The target is a DUF2490 domain-containing protein from Spongiibacter.

Target sequence: MTFPWLSARGGKRCIVLCGALLLCPWHAYGKGFLDFNLYPYLDDVESDSVFTLNIGARLSERWSYFGFINFYNQPATAELSETNSYYTEQNLRRQLAAVPSLDLSVQHNMRTGEDNDRLRFGLRWRLNDSSWFRHLFAQLNLTYSLTLHALQIDDRDESVWQLEHSWRWSSPAVSERLYLAGFIDHTFNEDLPEGFPANPMVAELQLGWRLWQQWYAVAEYRLNQYRRQDVNNLALGVEYRVPF

Starting nanobody, numbered sequentially along the chain: QVQLQESGGGLVQAGGSLRLSCAASERDLDFYAIGWFRQGPGKEREFAAAIDLLWFDFYYADSVKGRFTISRDNDKNTVYLQMNSLKPDDTAVYYCAAADLSVPLDPRDPDDYKYWGQGTQVTVSS

Predicted complex (target, then binder):
């Protein structure tokens, strides 16, 4: 596996910089998590994500990071040249001092195959931290945010924008072992071929059940309106959480 | 290091309610578990409730399920224990504790908590 840390003159400078940051004492205290999800079962879809690594970190008082990488199984009809499919999303967020429930958001997307790398800019509103909604979401045991990426830079479309809904719910009245978490990415103004929705959605809803300690059994409903068929899927698997 | 201060204890009649507070003095609690433990007269310290503030996972002792609710106020760096339908058996000193989530822990195990408050007395009269 090669990492895309290469500069125009090679990746050695990137490795040295990463090593220096790890050795610097002022960066010794960064809190975060790794969240491993393995999905050995897919319903009727031949190829979808079978492994997801989620990464979150508090980088400083107002700077945070969230990203993930999906690895896809190879379809039964795949040729050897169709191996090692991935999709990754990197989010860098800065909390606004004047309005603490808002974050500036920068998102970078990468995937295998055809160039579809994207850079998005926008605002993330954490409604559960907003003074107007805080009590409602606290009573519901629900975290909820809206992210508007109003600016997208890619090679194809100049005015595409996206609204992302994200949430996490757990209620001990139902079960202390149970959580529900998910997102909806709703994309607007994208120039798509005929046969696709005008404003496609990609959504996931994961139900998690704590087995013991940091291990969870998981079931994930998936919606992908960028597919011509098999738009819906169910993935079953396990989750392991590693805070640091 | 994290310093914890409990408040909200007192005397209440059976069937009444109290809300305990656990204020952290210096740190963002986002990467901590916060637990409430209690010690009744002549008894060992026992687990009551806990919250994992990174994932918002909740843990309750069977004796308090449905009656106690743990929650957080993000603005005040404070965790609450709402205690309803109190019984004389709930009489105890209640302790707030914190554990760093950077290592695996059992939120129900008091030995996994590094930082402890001074305790607050809750007395439930018949």

All structures and binding outcomes here come from computer prediction, not from laboratory measurement.

## Round 1: positions 56 and 57

Is the nanobody's Phe56Asn + Asp57Glu variant a stronger or weaker binder than the starting design?

Result: Predicted stronger, so it becomes the current lead. In CDR2, Asn56 keeps a backbone hydrogen bond to target Ser170 but gives up the ring's contact with Thr143. Glu57 retains the links to target Arg241 and Tyr216, now also rests against that tyrosine, and trades a salt bridge with Arg168 for one with Arg210. The longer acid may suit this arginine cluster, though either replacement could be responsible.

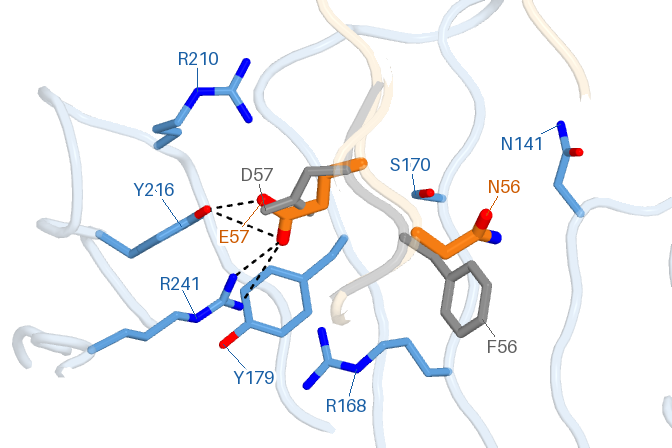
Phe56Asn + Asp57Glu near target Arg168, Ser170, Arg210, Tyr216 and Arg241, with old side chains gray, new ones orange and target residues blue. Here and below, any dashes link polar atoms that lie close in one sampled model; the text counts only contacts that most of the models share.

## Round 2: positions 58 and 101

Does Phe58His + Leu101Val favor binding or disfavor it?

Result: The prediction disfavors it, and the current lead stays. Like the phenylalanine, His58 lies against target Asn141 and Pro172, and it adds a hydrogen bond to Asn141. In CDR3, leucine and valine alike only graze target Pro243. These contacts do not explain the decline.

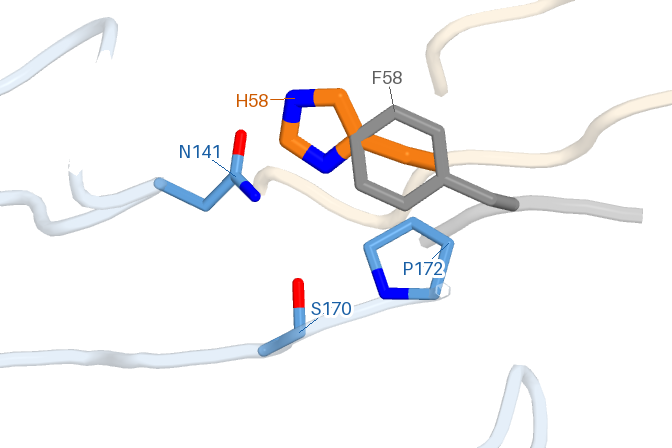
Phe58His beside target Asn141, Ser170 and Pro172.

## Round 3: positions 32 and 108

Is Tyr32His + Arg108Thr better, worse or the same for binding, compared with the current lead?

Result: Worse, as modelled, so the pair is dropped. Where Tyr32 brushes target Lys31, His32 contacts Lys31, Pro243 and Phe244, hydrogen-bonding to the last one's backbone. Uncharged Thr108, however, loses the arginine's salt bridge with target Glu176. The nanobody also shifts, parting its Asp28 from target Arg58 and its Phe31 from target Lys31 and Gly32. These losses may outweigh the gains.

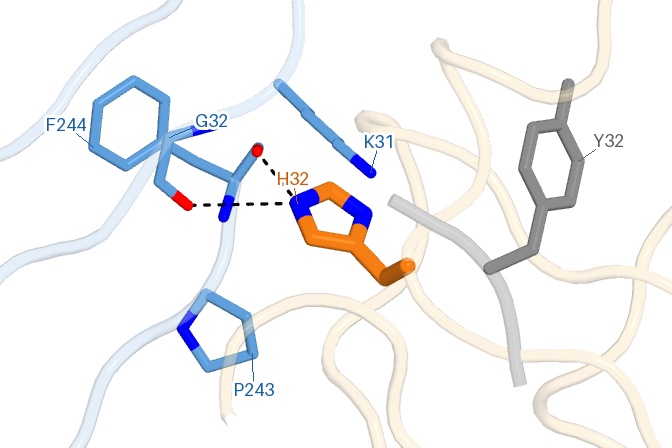
Tyr32His among target Lys31, Gly32, Pro243 and Phe244.

## Round 4: positions 30 and 102

Does Asp30Glu + Ser102Trp make a stronger or weaker binder than the current lead?

Result: Weaker, by prediction, and neither replacement is kept. Glu30 preserves the CDR1 salt bridge with target Arg58. Ser102 only skims target Pro243 and Phe244, whereas bulky Trp102 presses against both and reaches Lys31. Added contact brings no overall benefit, and the cause is unclear.

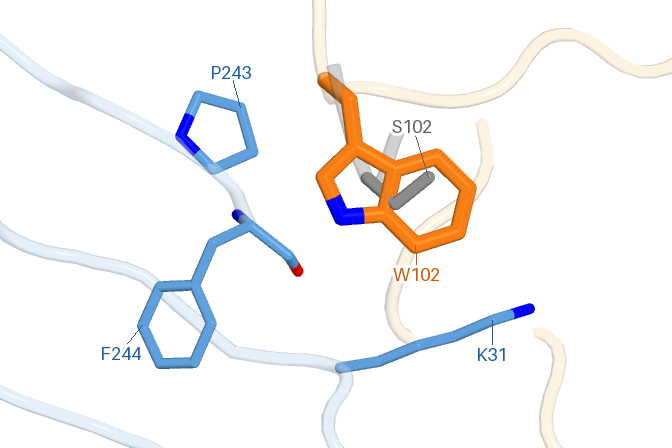
Ser102Trp next to target Lys31, Pro243 and Phe244.

## Round 5: positions 55 and 57

Is binding favored or disfavored by Trp55Phe + Glu57Asp?

Result: Disfavored in the model, so the current lead stands. Trp55 spans target Phe33, Asp35, Arg168 and Arg241. The smaller Phe55 covers only Phe33 and Arg241, though its backbone hydrogen-bonds to Arg168. Asp57 bridges to target Arg168 instead of Arg210 and no longer rests against Tyr216, despite keeping that hydrogen bond. Reduced reach at either position could be the cost.

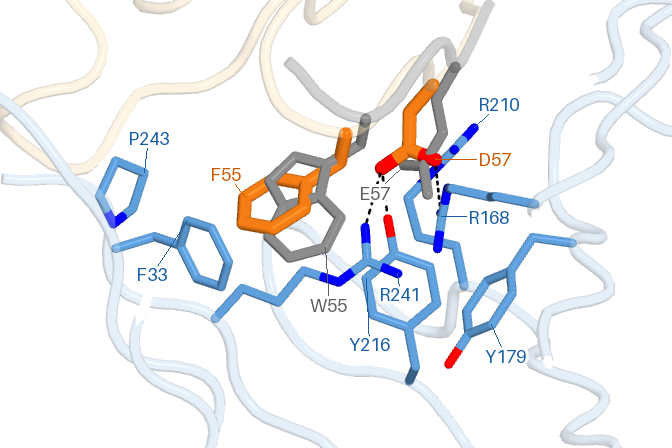
Trp55Phe + Glu57Asp with target Phe33, Arg168, Arg210, Tyr216 and Arg241.

## Round 6: positions 55 and 57

How does Trp55Tyr + Glu57Tyr compare with the current lead: better, worse or the same?

Result: Predicted binding is far worse, and the pair is discarded. The variant cannot be placed reliably on the target, so its contacts are unknown. It replaces both the broad tryptophan ring and the acid paired with target Arg210 and Arg241. Plausibly, a bulky, neutral tyrosine is a poor substitute for that charge.

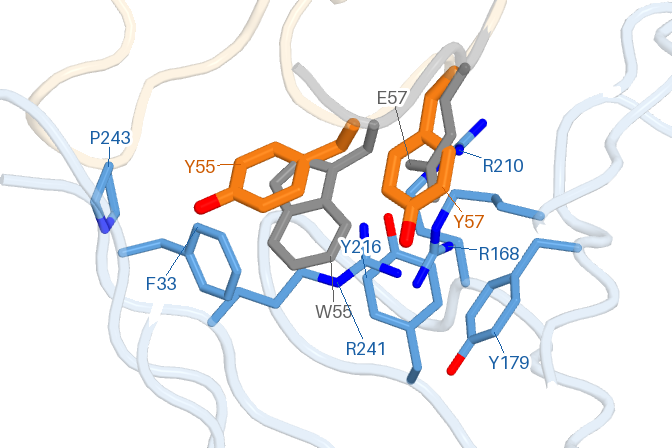
Trp55Tyr + Glu57Tyr laid onto the current lead's pose, near target Phe33, Arg168, Arg210 and Arg241.

## Round 7: positions 101 and 102

Is the Leu101Glu + Ser102Val variant stronger or weaker than the current lead?

Result: It is expected to bind more weakly and is set aside. Leu101 lightly touches target Pro243, while Glu101 finds no lasting partner. Val102 settles against Pro243 but lacks the serine's faint contact with Phe244. A charge may be ill suited to this nonpolar patch.

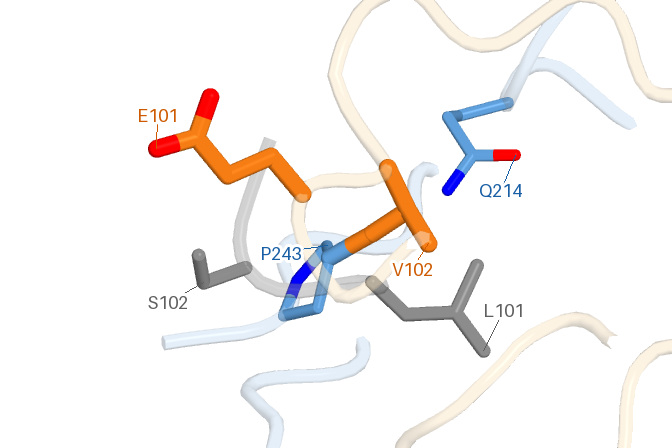
Leu101Glu + Ser102Val near target Gln214 and Pro243, with the old binder laid onto the new pose.

## Round 8: positions 55 and 58

Does Trp55Val + Phe58His favor or disfavor binding?

Result: The prediction strongly disfavors it, leaving the current lead in place. No trustworthy binding arrangement emerges. His58 still allows a defined complex in round 2, so suspicion falls on Val55, probably too small to cover the tryptophan's site between target Phe33 and Arg241.

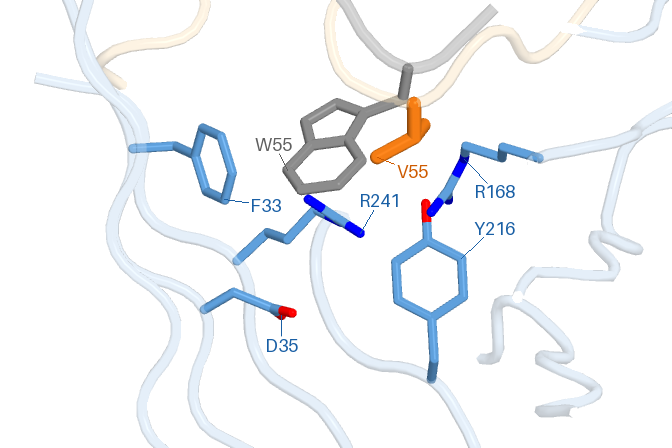
Trp55Val with target Phe33, Asp35, Arg168, Tyr216 and Arg241.

## Round 9: positions 55 and 102

Is Trp55Pro + Ser102His better than the current lead, worse, or the same?

Result: Far worse for computed binding, so it is not carried forward. The nanobody's position is again too uncertain to read contacts from. Proline removes the large ring and constrains the CDR2 backbone. It seems the likelier cause, since Ser102 only skirts target Pro243 and Phe244, but His102 is not tested separately.

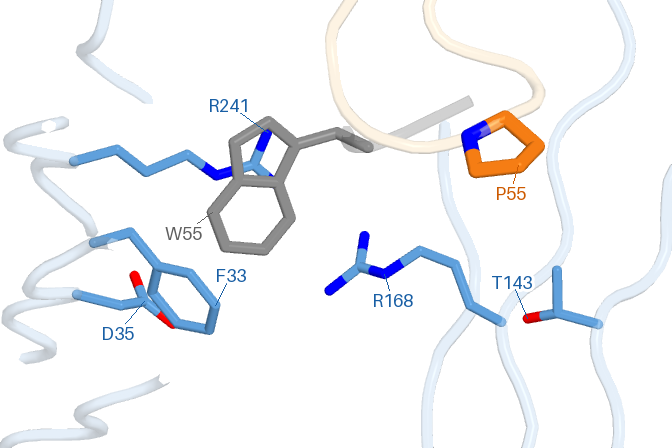
Trp55Pro laid onto the current lead's pose, near target Phe33, Asp35, Arg168 and Arg241.

## Round 10: positions 57 and 103

Is binding stronger or weaker with Glu57Leu + Val103Met?

Result: Predicted weaker than the current lead, which is retained. Leu57 only brushes target Ser170, Tyr216 and Arg241, forfeiting the glutamate's salt bridges and hydrogen bond. Met103 loses the valine's marginal contact with target Pro243. Putting a hydrocarbon side chain among arginines is probably the larger problem.

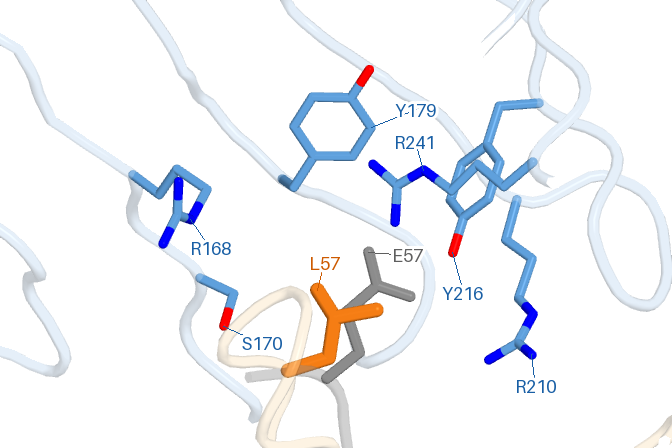
Glu57Leu among target Arg168, Ser170, Arg210, Tyr216 and Arg241.

## Round 11: positions 30 and 108

Does Asp30Tyr + Arg108Leu work for binding or against it?

Result: Against it, in the model, and the current lead is unchanged. Asp30 forms a salt bridge with target Arg58, which Tyr30 merely grazes. Arg108 pairs with target Glu176, whereas Leu108 has no consistent contact. Losing complementary charges at both sites likely explains the decline.

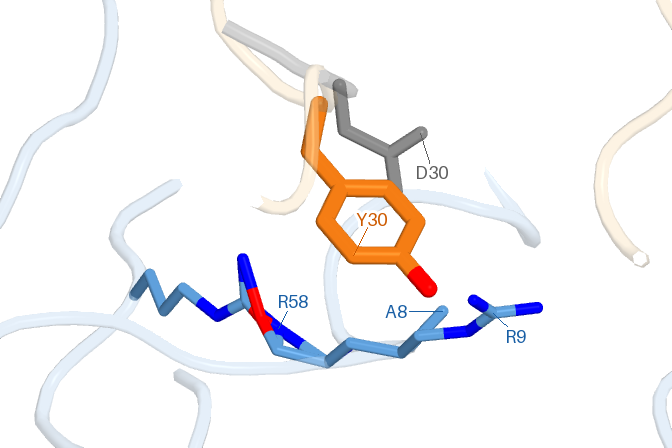
Asp30Tyr near target Ala8, Arg9 and Arg58.

## Round 12: positions 59 and 102

Is Tyr59Ile + Ser102Thr better, worse or the same beside the current lead?

Result: About the same in predicted binding, so the current lead is kept. Tyr59 leans on target Arg210, while Ile59 leans on Glu176 instead. Thr102, a methyl group larger than serine, sits more firmly against target Pro243 and Phe244. Both replacements may be tolerated, or their effects may cancel.

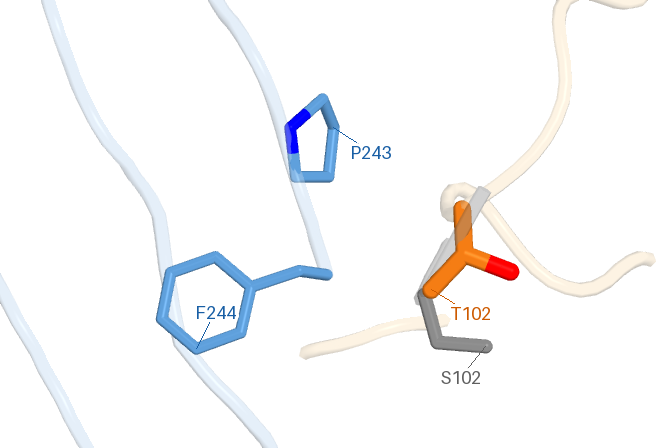
Ser102Thr beside target Pro243 and Phe244.

## Round 13: positions 104 and 109

Does Pro104Leu + Asp109Asn give a stronger or weaker binder than the current lead?

Result: Stronger, by prediction, making this the new current lead. Pro104 rests on target Pro243, while Leu104 just reaches Gln214. Neither Asp109 nor Asn109 holds a contact with the target. Elsewhere, the nanobody's Glu57 gains a salt bridge with target Arg168, and its Leu101 closes in on Pro243. The benefit may be indirect, perhaps because removing a proline or a charge lets CDR3 settle differently.

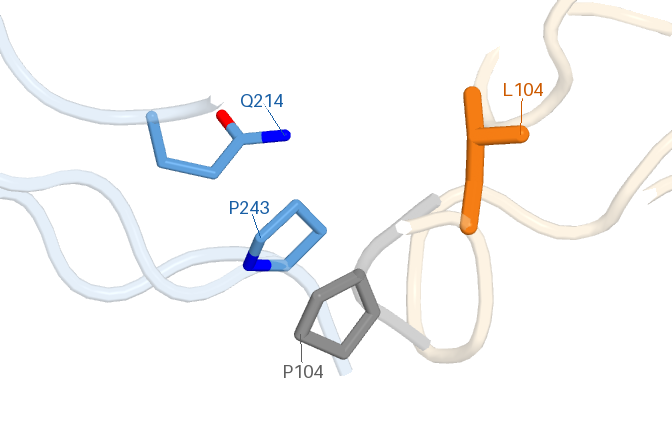
Pro104Leu near target Gln214 and Pro243.

## Round 14: positions 31 and 104

Does Phe31Tyr + Leu104Tyr favor binding or disfavor it?

Result: The prediction disfavors it, so the current lead holds. The nanobody's Phe31 contacts target Lys31, Gly32 and Arg58, but Tyr31 misses Arg58. Tyr104, like the leucine, only skims target Gln214. The added hydroxyl at position 31 may spoil the ring's fit, though its effect is not isolated.

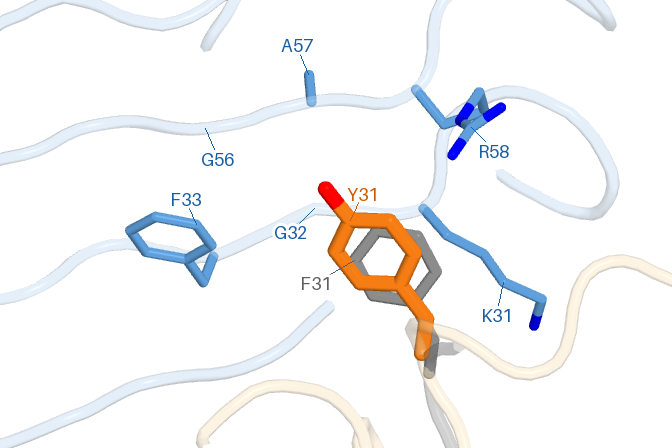
Phe31Tyr with target Lys31, Gly32, Phe33 and Arg58.

## The final design

The best design overall comes from round 13 and carries Phe56Asn + Asp57Glu + Pro104Leu + Asp109Asn. It is predicted to bind far better than the starting nanobody, with a confidently modelled interface.

Final sequence: QVQLQESGGGLVQAGGSLRLSCAASERDLDFYAIGWFRQGPGKEREFAAAIDLLWNEFYYADSVKGRFTISRDNDKNTVYLQMNSLKPDDTAVYYCAAADLSVLLDPRNPDDYKYWGQGTQVTVSS

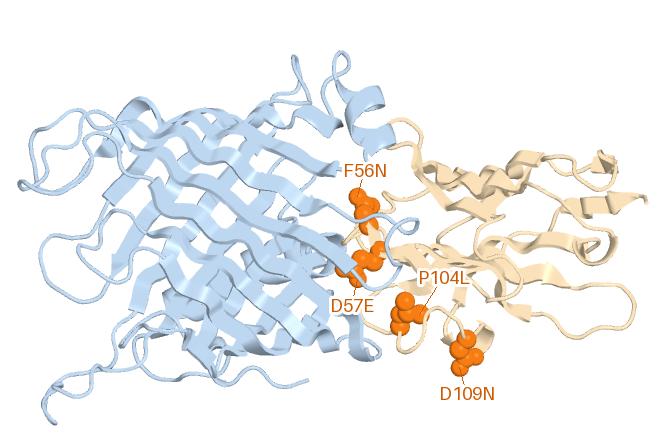
The whole final complex, with the target pale blue, the nanobody pale orange and side chains that differ from the start as orange spheres.

## What does this target want from a binder?

The predictions favor a CDR2 built around Trp55 and Glu57. The tryptophan's broad ring covers target Phe33, Asp35, Arg168 and Arg241, while the glutamate engages Arg168, Arg210, Arg241 and Tyr216. Every variant replacing either in the current lead fares worse, and those with tyrosine, valine or proline at 55 fare far worse. All replacements come in pairs, so individual roles remain inferences.

Around this core, the modelled interface pairs opposite charges: binder Asp28 and Asp30 with target Arg58, binder Asp75 with Arg134, binder Asp100 with Lys31, and binder Arg108 with Glu176. It also seats nonpolar side chains, with binder Phe31 against target Lys31, Gly32 and Arg58, binder Phe58 against Pro172, and binder Leu101 against Pro243.

The predictions argue against shrinking the ring at 55, neutralizing 30, 57 or 108, and placing an acid at 101. Extra contact alone, as with His32 or Trp102, does not ensure better predicted binding.